# Mutations in a minibinder against nucleoid-associated protein

The target is a nucleoid-associated protein: MFGDKLKAMQAIGSLMKNKEQLSEAGERIKAKIEAMRVEGEAGGGACRAVVNGKMKLLDLTMDPALLAGMAVDEKTRDLATSLIKDAINDATEKAQRRVQEEISKEAEDLGLGDLGGQLGGFLS

The starting binder is: SHMTREEQIRTSRELIREKEREIVDLKRRLKNGDDEDKEELYSRLSRAVGMYQALKEILKRLQ

The predicted pose of the binder on its target:
Amino acid sequence: MFGDKLKAMQAIGSLMKNKEQLSEAGERIKAKIEAMRVEGEAGGGACRAVVNGKMKLLDLTMDPALLAGMAVDEKTRDLATSLIKDAINDATEKAQRRVQEEISKEAEDLGLGDLGGQLGGFLS
Amino acid sequence: SHMTREEQIRTSRELIREKEREIVDLKRRLKNGDDEDKEELYSRLSRAVGMYQALKEILKRLQ
Repeated sequence: MFGDKLKAMQAIGSLMKNKEQLSEAGERIKAKIEAMRVEGEAGGGACRAVVNGKMKLLDLTMDPALLAGMAVDEKTRDLATSLIKDAINDATEKAQRRVQEEISKEAEDLGLGDLGGQLGGFLS
Repeated sequence: SHMTREEQIRTSRELIREKEREIVDLKRRLKNGDDEDKEELYSRLSRAVGMYQALKEILKRLQ
């Protein structure tokens, strides 16, 4: 029937538009994740780390006095490595929240708000 | 290293006390040591003071 063919063609067109919108949203999320810069710190800023949304460590800095002490003293080495670990974990925990927020925001913009949390695991 | 916040605080306090003693010793040797390499002692003192100041800030933040 003519009306049935028209409905089918309109449904196909709608699916192709939705596929394009999802693909574009996916590309925006990937770009935001890669461009993301999240700082973590420990020891009053004595150790600082920067990661991106893929959890790649991009930068790590340490107070020069603490760094020098690591070469000489075991207690200082243990403190410094502990603070380094805390700074990196702080950065990655913050980055995980930022990634989830960006995915949820994109899902909401597409009318998929109740699926945003699940899409986070899907895109990683 | 496996350090809790309490262990970080305790270690920071211990290191501060160690640096305080080291600074006192280095100052005494600079004043009294004719046979000492003064340039080396000043360098060690500068590093010890820098480390002391960093540890004080770390401890302040941990508490």

All structures and changes in binding described here are computed predictions, not measurements.

## Q8I

After Q8I, how well is the binder predicted to bind? Probably less well than before. In the binder's first helix, Q8 rests against target L79 and hydrogen-bonds to S82 and D86. The mutant has no reliable bound model, but isoleucine's side chain cannot form those bonds, which may explain the loss. The starting design remains the current lead.

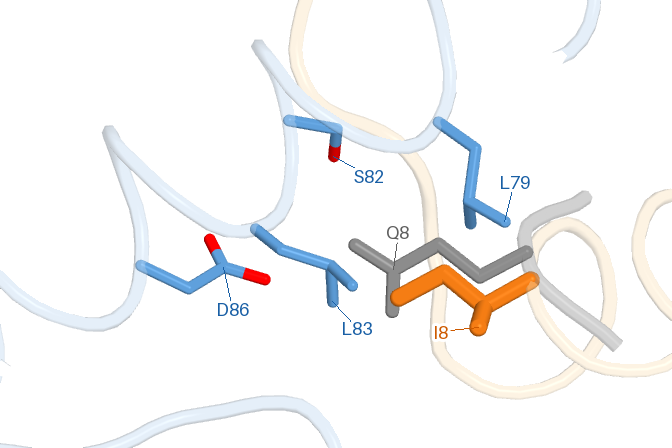
Q8I beside target L79, S82, L83 and D86, with the old side chain gray, the new one orange and target residues blue. Throughout, dashed lines are the polar contacts of just the one model drawn; some don't hold up in repeat predictions, and the text doesn't count them.

## M51E

Would M51E be expected to compromise the binder's hold? Yes, most likely. M51, in the binder's second helix, lies against target A65, L66 and T76. The mutant cannot be placed with confidence; burying a charge on this largely nonpolar patch is plausibly costly. Methionine stays.

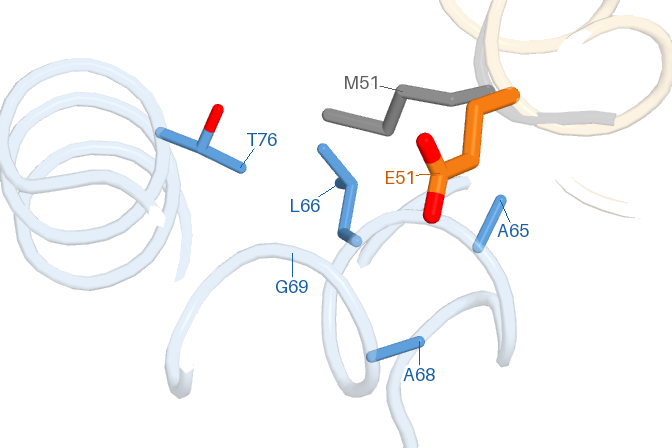
M51E with target A65, L66, G69 and T76.

## S1T

Will S1T let the binder engage the target more strongly? No, predicted binding is about the same. At the binder's N-terminus, serine only grazes target D78, T81, S82 and K85. Threonine leans on D78 and hydrogen-bonds to it, but a contact at a potentially mobile chain end may be worth little. The mutation is not kept.

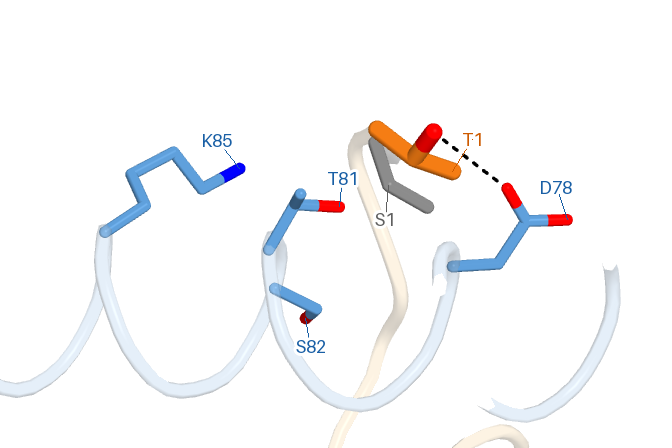
S1T with target D78, T81, S82 and K85.

## A54L

Does the A54L mutant hold the target more tightly? Seemingly yes, by prediction. Alanine in the second helix scarcely reaches target D63 and A65, whereas leucine settles against both and against L66. The larger nonpolar side chain appears to fill spare room, outweighing the contact lost between binder M51 and target T76. This mutant becomes the current lead.

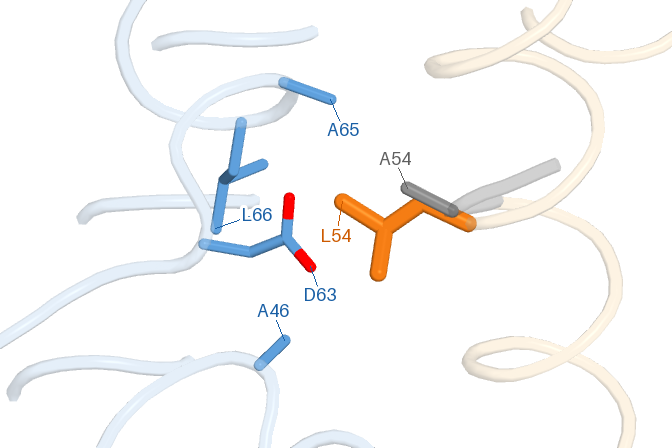
A54L with target A46, D63, A65 and L66.

## T11Y

Does predicted binding get worse or better with T11Y? Worse, most likely. T11, in the binder's first helix, sits against target K75. A tyrosine ring may be too bulky here, although there is no dependable model of the mutant complex to confirm it. The current lead keeps threonine.

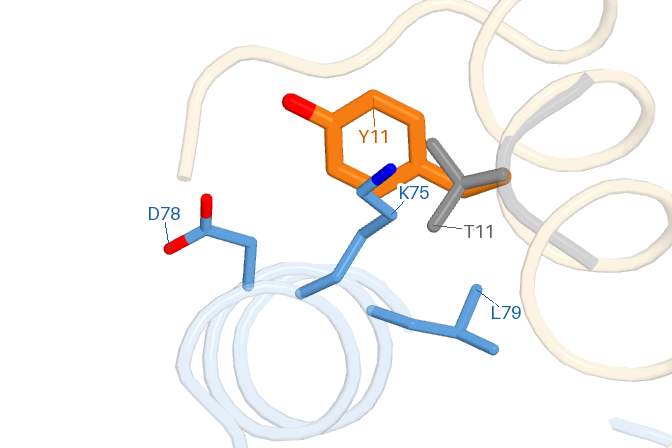
T11Y with target K75, D78 and L79.

## L55F

After L55F, how well is the binder expected to bind? Probably about as well as before. Leucine in the second helix just brushes target L79, while phenylalanine meets target T76. Binder I58 also gains contact with target L79, but binder L15 loses target T76, so the changes may cancel. Leucine is retained.

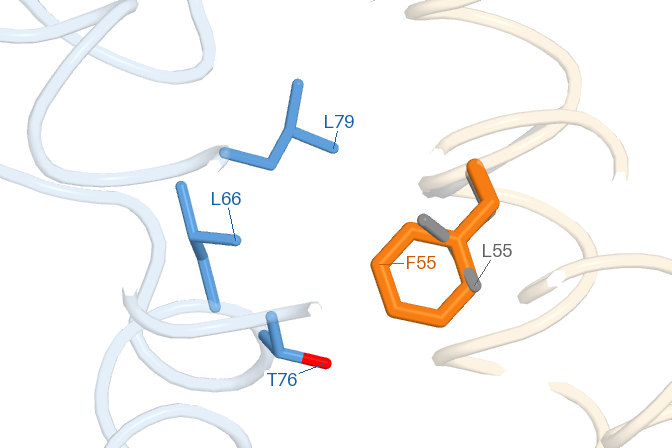
L55F with target L66, T76 and L79.

## E18D

Would E18D compromise the hold on the target? Unlikely; the predicted hold stays much the same. Binder E18, in the first helix, forms a salt bridge with target K75 but lies near the negative D73. The shorter aspartate keeps the bridge and avoids that like charge, suggesting the repulsion costs little. The current lead is unchanged.

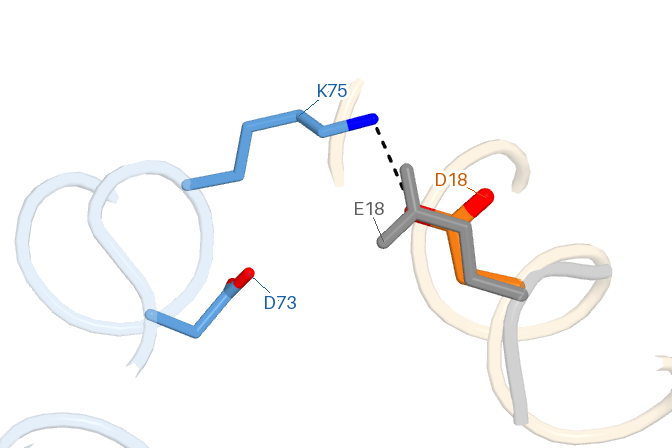
E18D with target D73 and K75.

## L54H

Will L54H let the binder engage more strongly? No, far less strongly, according to the prediction. Leucine fits against target D63, A65 and L66, and histidine yields no trustworthy bound arrangement. Its flat, polar ring probably suits this space poorly. Leucine stays.

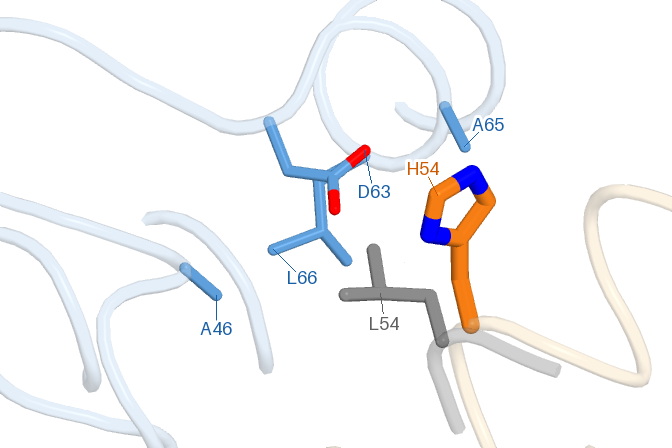
L54H with target A46, D63, A65 and L66.

## E14A

Does the E14A mutant hold on more tightly? Seemingly not; its computed grip stays similar. Binder E14, in the first helix, makes a salt bridge with target K75, and alanine makes no lasting contact. The bridge looks dispensable, perhaps because binder E18 also pairs with that lysine. The mutation is not carried forward.

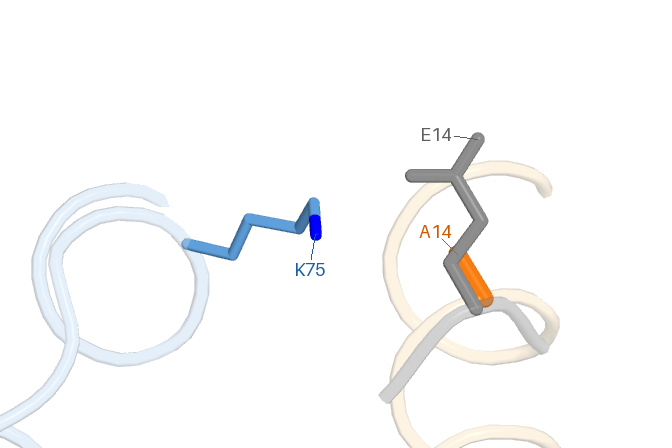
E14A with target K75.

## H2N

Is binding predicted to get worse or better with H2N? Better, most likely. Histidine in the binder's N-terminal loop has no steady partner on the target, and asparagine only skims target K85. So faint a contact does not explain the gain. The current lead becomes H2N+A54L.

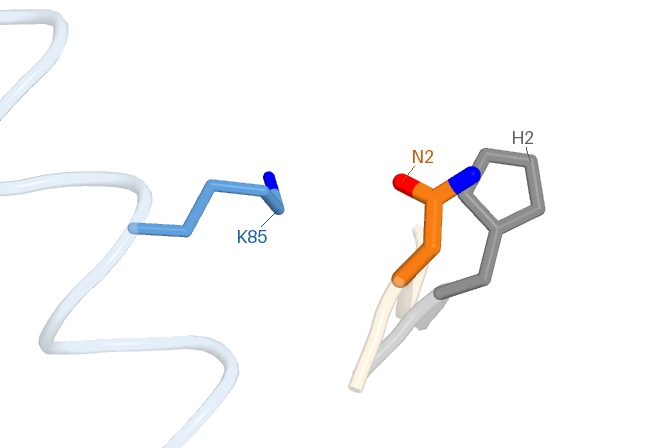
H2N with target K85.

## R47Q

After R47Q, how well does the binder bind? About as well as before, the prediction suggests. Neither arginine nor glutamine at this second-helix position keeps in touch with the target, which fits the lack of effect. Arginine remains.

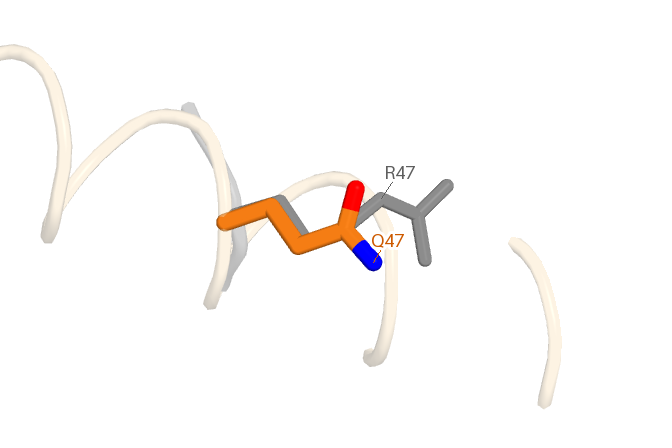
R47Q, with no target residue near enough to be drawn.

## L54W

Would L54W compromise the binder's hold? Yes, the predicted loss is large. Leucine nestles against target D63, A65 and L66, while the tryptophan mutant finds no convincing placement. Taken with alanine and histidine, this suggests a space that rewards a medium aliphatic side chain but cannot accommodate these rigid rings. The current lead keeps leucine.

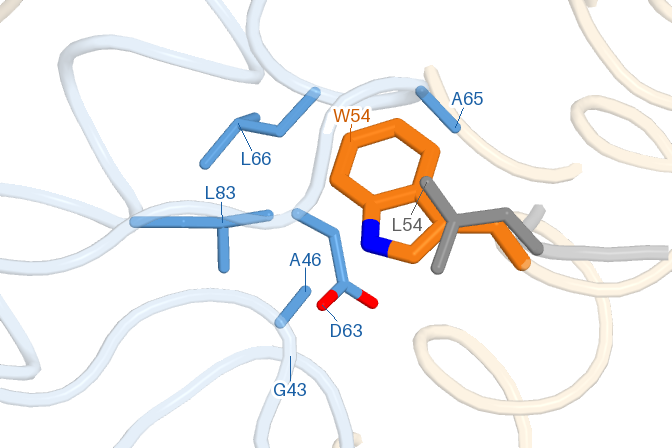
L54W with target G43, A46, D63, A65, L66 and L83.

## Q8L

Will Q8L strengthen engagement with the target? No, it is predicted to be much weaker. Glutamine combines contact with target L79 and hydrogen bonds to S82 and D86. The mutant's bound structure is uncertain, but leucine, like isoleucine, lacks the amide, again pointing to a need for hydrogen bonding. Glutamine stays.

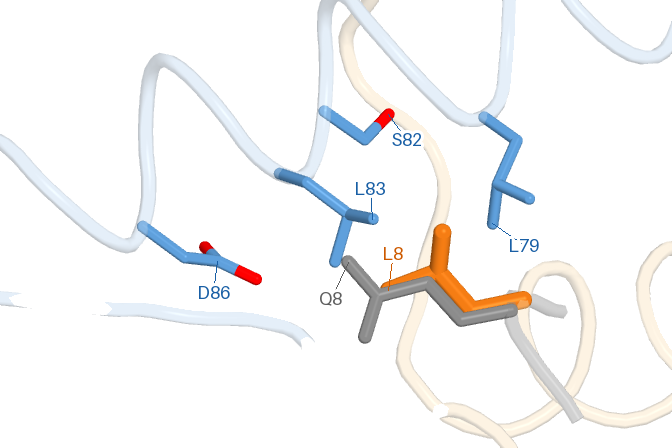
Q8L with target L79, S82, L83 and D86.

## I58L

Does the I58L mutant grip the target more tightly? Seemingly not; its modelled grip loosens. Isoleucine in the second helix lies against target G43, A46 and L83. Leucine trades A46 for L79, and binder R61 loses its salt bridge with target E41. As the two side chains are the same size, the position of the branch probably matters. Isoleucine is retained.

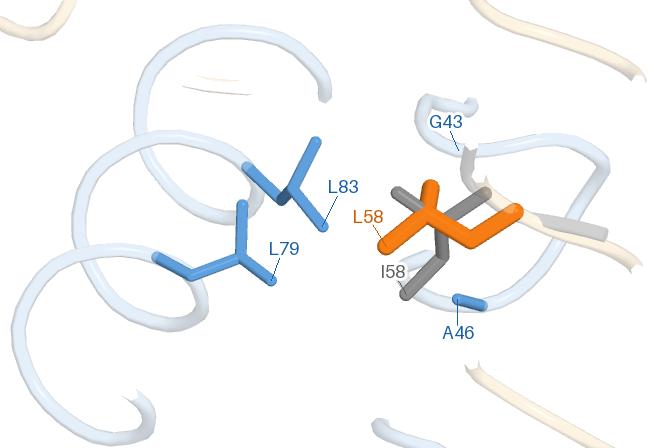
I58L with target G43, A46, L79 and L83.

## E57R

Does E57R make predicted binding worse or better? Better, most likely. Glutamate in the second helix has no stable target contact. Arginine forms a salt bridge with target D63, rests on G44 and hydrogen-bonds to its backbone, while binder R61 gains contact with target G43. A long, positive side chain seems well matched to an acidic residue beside accessible glycine backbone. The current lead becomes H2N+A54L+E57R.

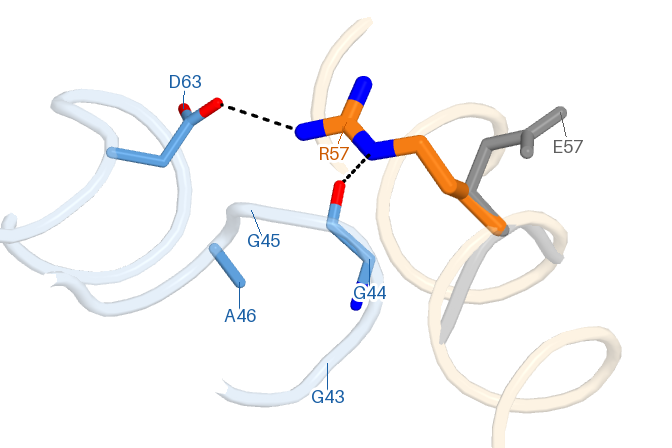
E57R with target G43, G44, G45, A46 and D63.

## G50D

After G50D, how well is the binder expected to bind? Probably better than before. Both glycine and aspartate make only glancing contact with target A65, and binder R57 loses its hydrogen bond to target G44, so the contacts do not account for the gain. Replacing a flexible glycine might steady the binder's second helix. The current lead becomes H2N+G50D+A54L+E57R.

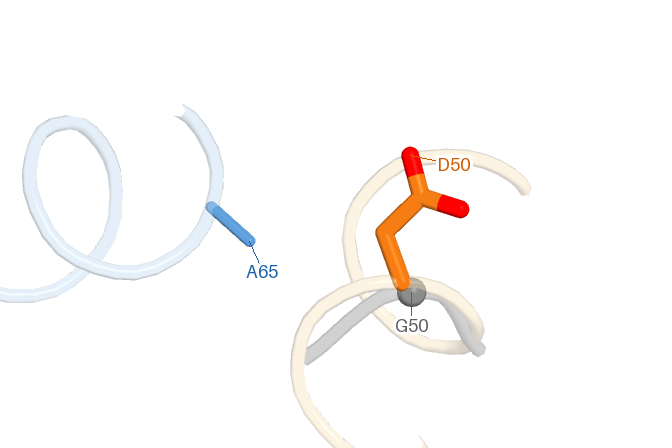
G50D with target A65.

## M51W

Would M51W compromise the hold on the target? Yes, severely, by prediction. In the current lead, methionine rests on target L66; tryptophan also reaches A65, G69 and T76. Binder R57 regains its bond to the backbone of target G44, but binder L15 loses target T76. Despite its wider contact, the bulky ring may disturb the fit of the helices against the target. Methionine stays.

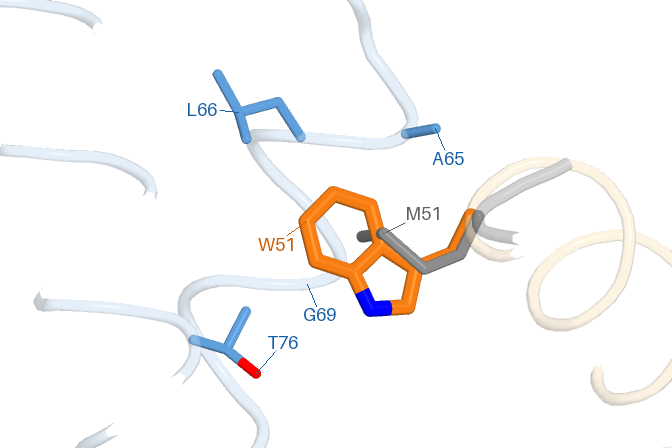
M51W with target A65, L66, G69 and T76.

## S12T

Will S12T let the binder engage more strongly? No, about as strongly in the prediction. Serine and threonine at this first-helix position both barely reach target L79. The hydrogen bond from binder R57 to the backbone of target G44 returns without evident benefit, and the mutation is not kept.

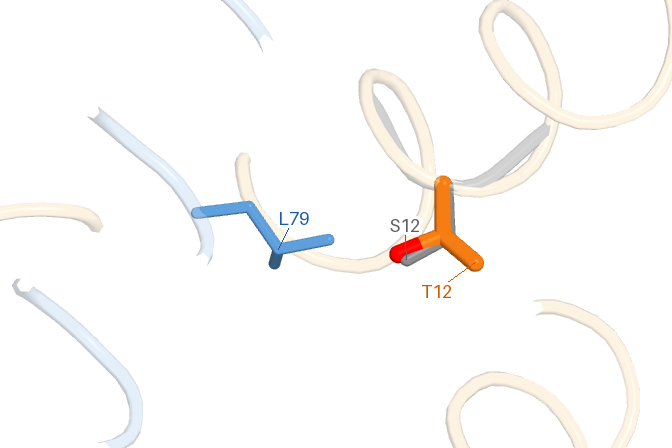
S12T with target L79.

## H2N+G50D+A54L+E57R

The best design overall carries these four mutations and is predicted to bind far better than the starting design, with a confidently modelled interface.

Its sequence is: SNMTREEQIRTSRELIREKEREIVDLKRRLKNGDDEDKEELYSRLSRAVDMYQLLKRILKRLQ

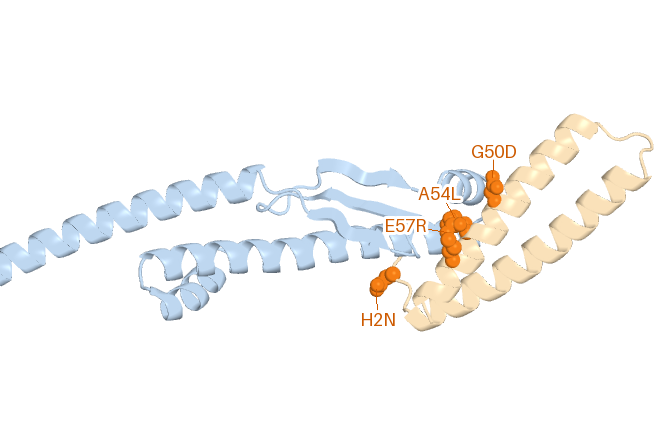
The whole final complex, with the target pale blue, the binder pale orange and the side chains of H2N+G50D+A54L+E57R as orange spheres.

## What this target wants from a binder

The predictions favor closely fitted, medium-sized nonpolar side chains along the binder's second helix: methionine at 51 against target L66, leucine at 54 against target A46, D63, A65 and L66, and isoleucine at 58 against target G43, A46 and L83.

Around this core they favor matched polar groups. Glutamine at binder position 8 hydrogen-bonds to target S82 and D86, and arginine at 57 pairs with target D63. Binder R61 pairs with target E41, and binder M3 and L15 add packing, though none of these three is tested by mutation. Asparagine at 2 and aspartate at 50 also improve predicted binding, for reasons the contacts leave open. The mutations tried at binder positions 1, 12, 14, 18, 47 and 55 make little difference.

The predictions argue against nonpolar replacements at 8, tyrosine at 11, glutamate or tryptophan at 51, histidine or tryptophan at 54, and even the conservative change to leucine at 58. On this surface, they favor matching shape and chemistry over added bulk.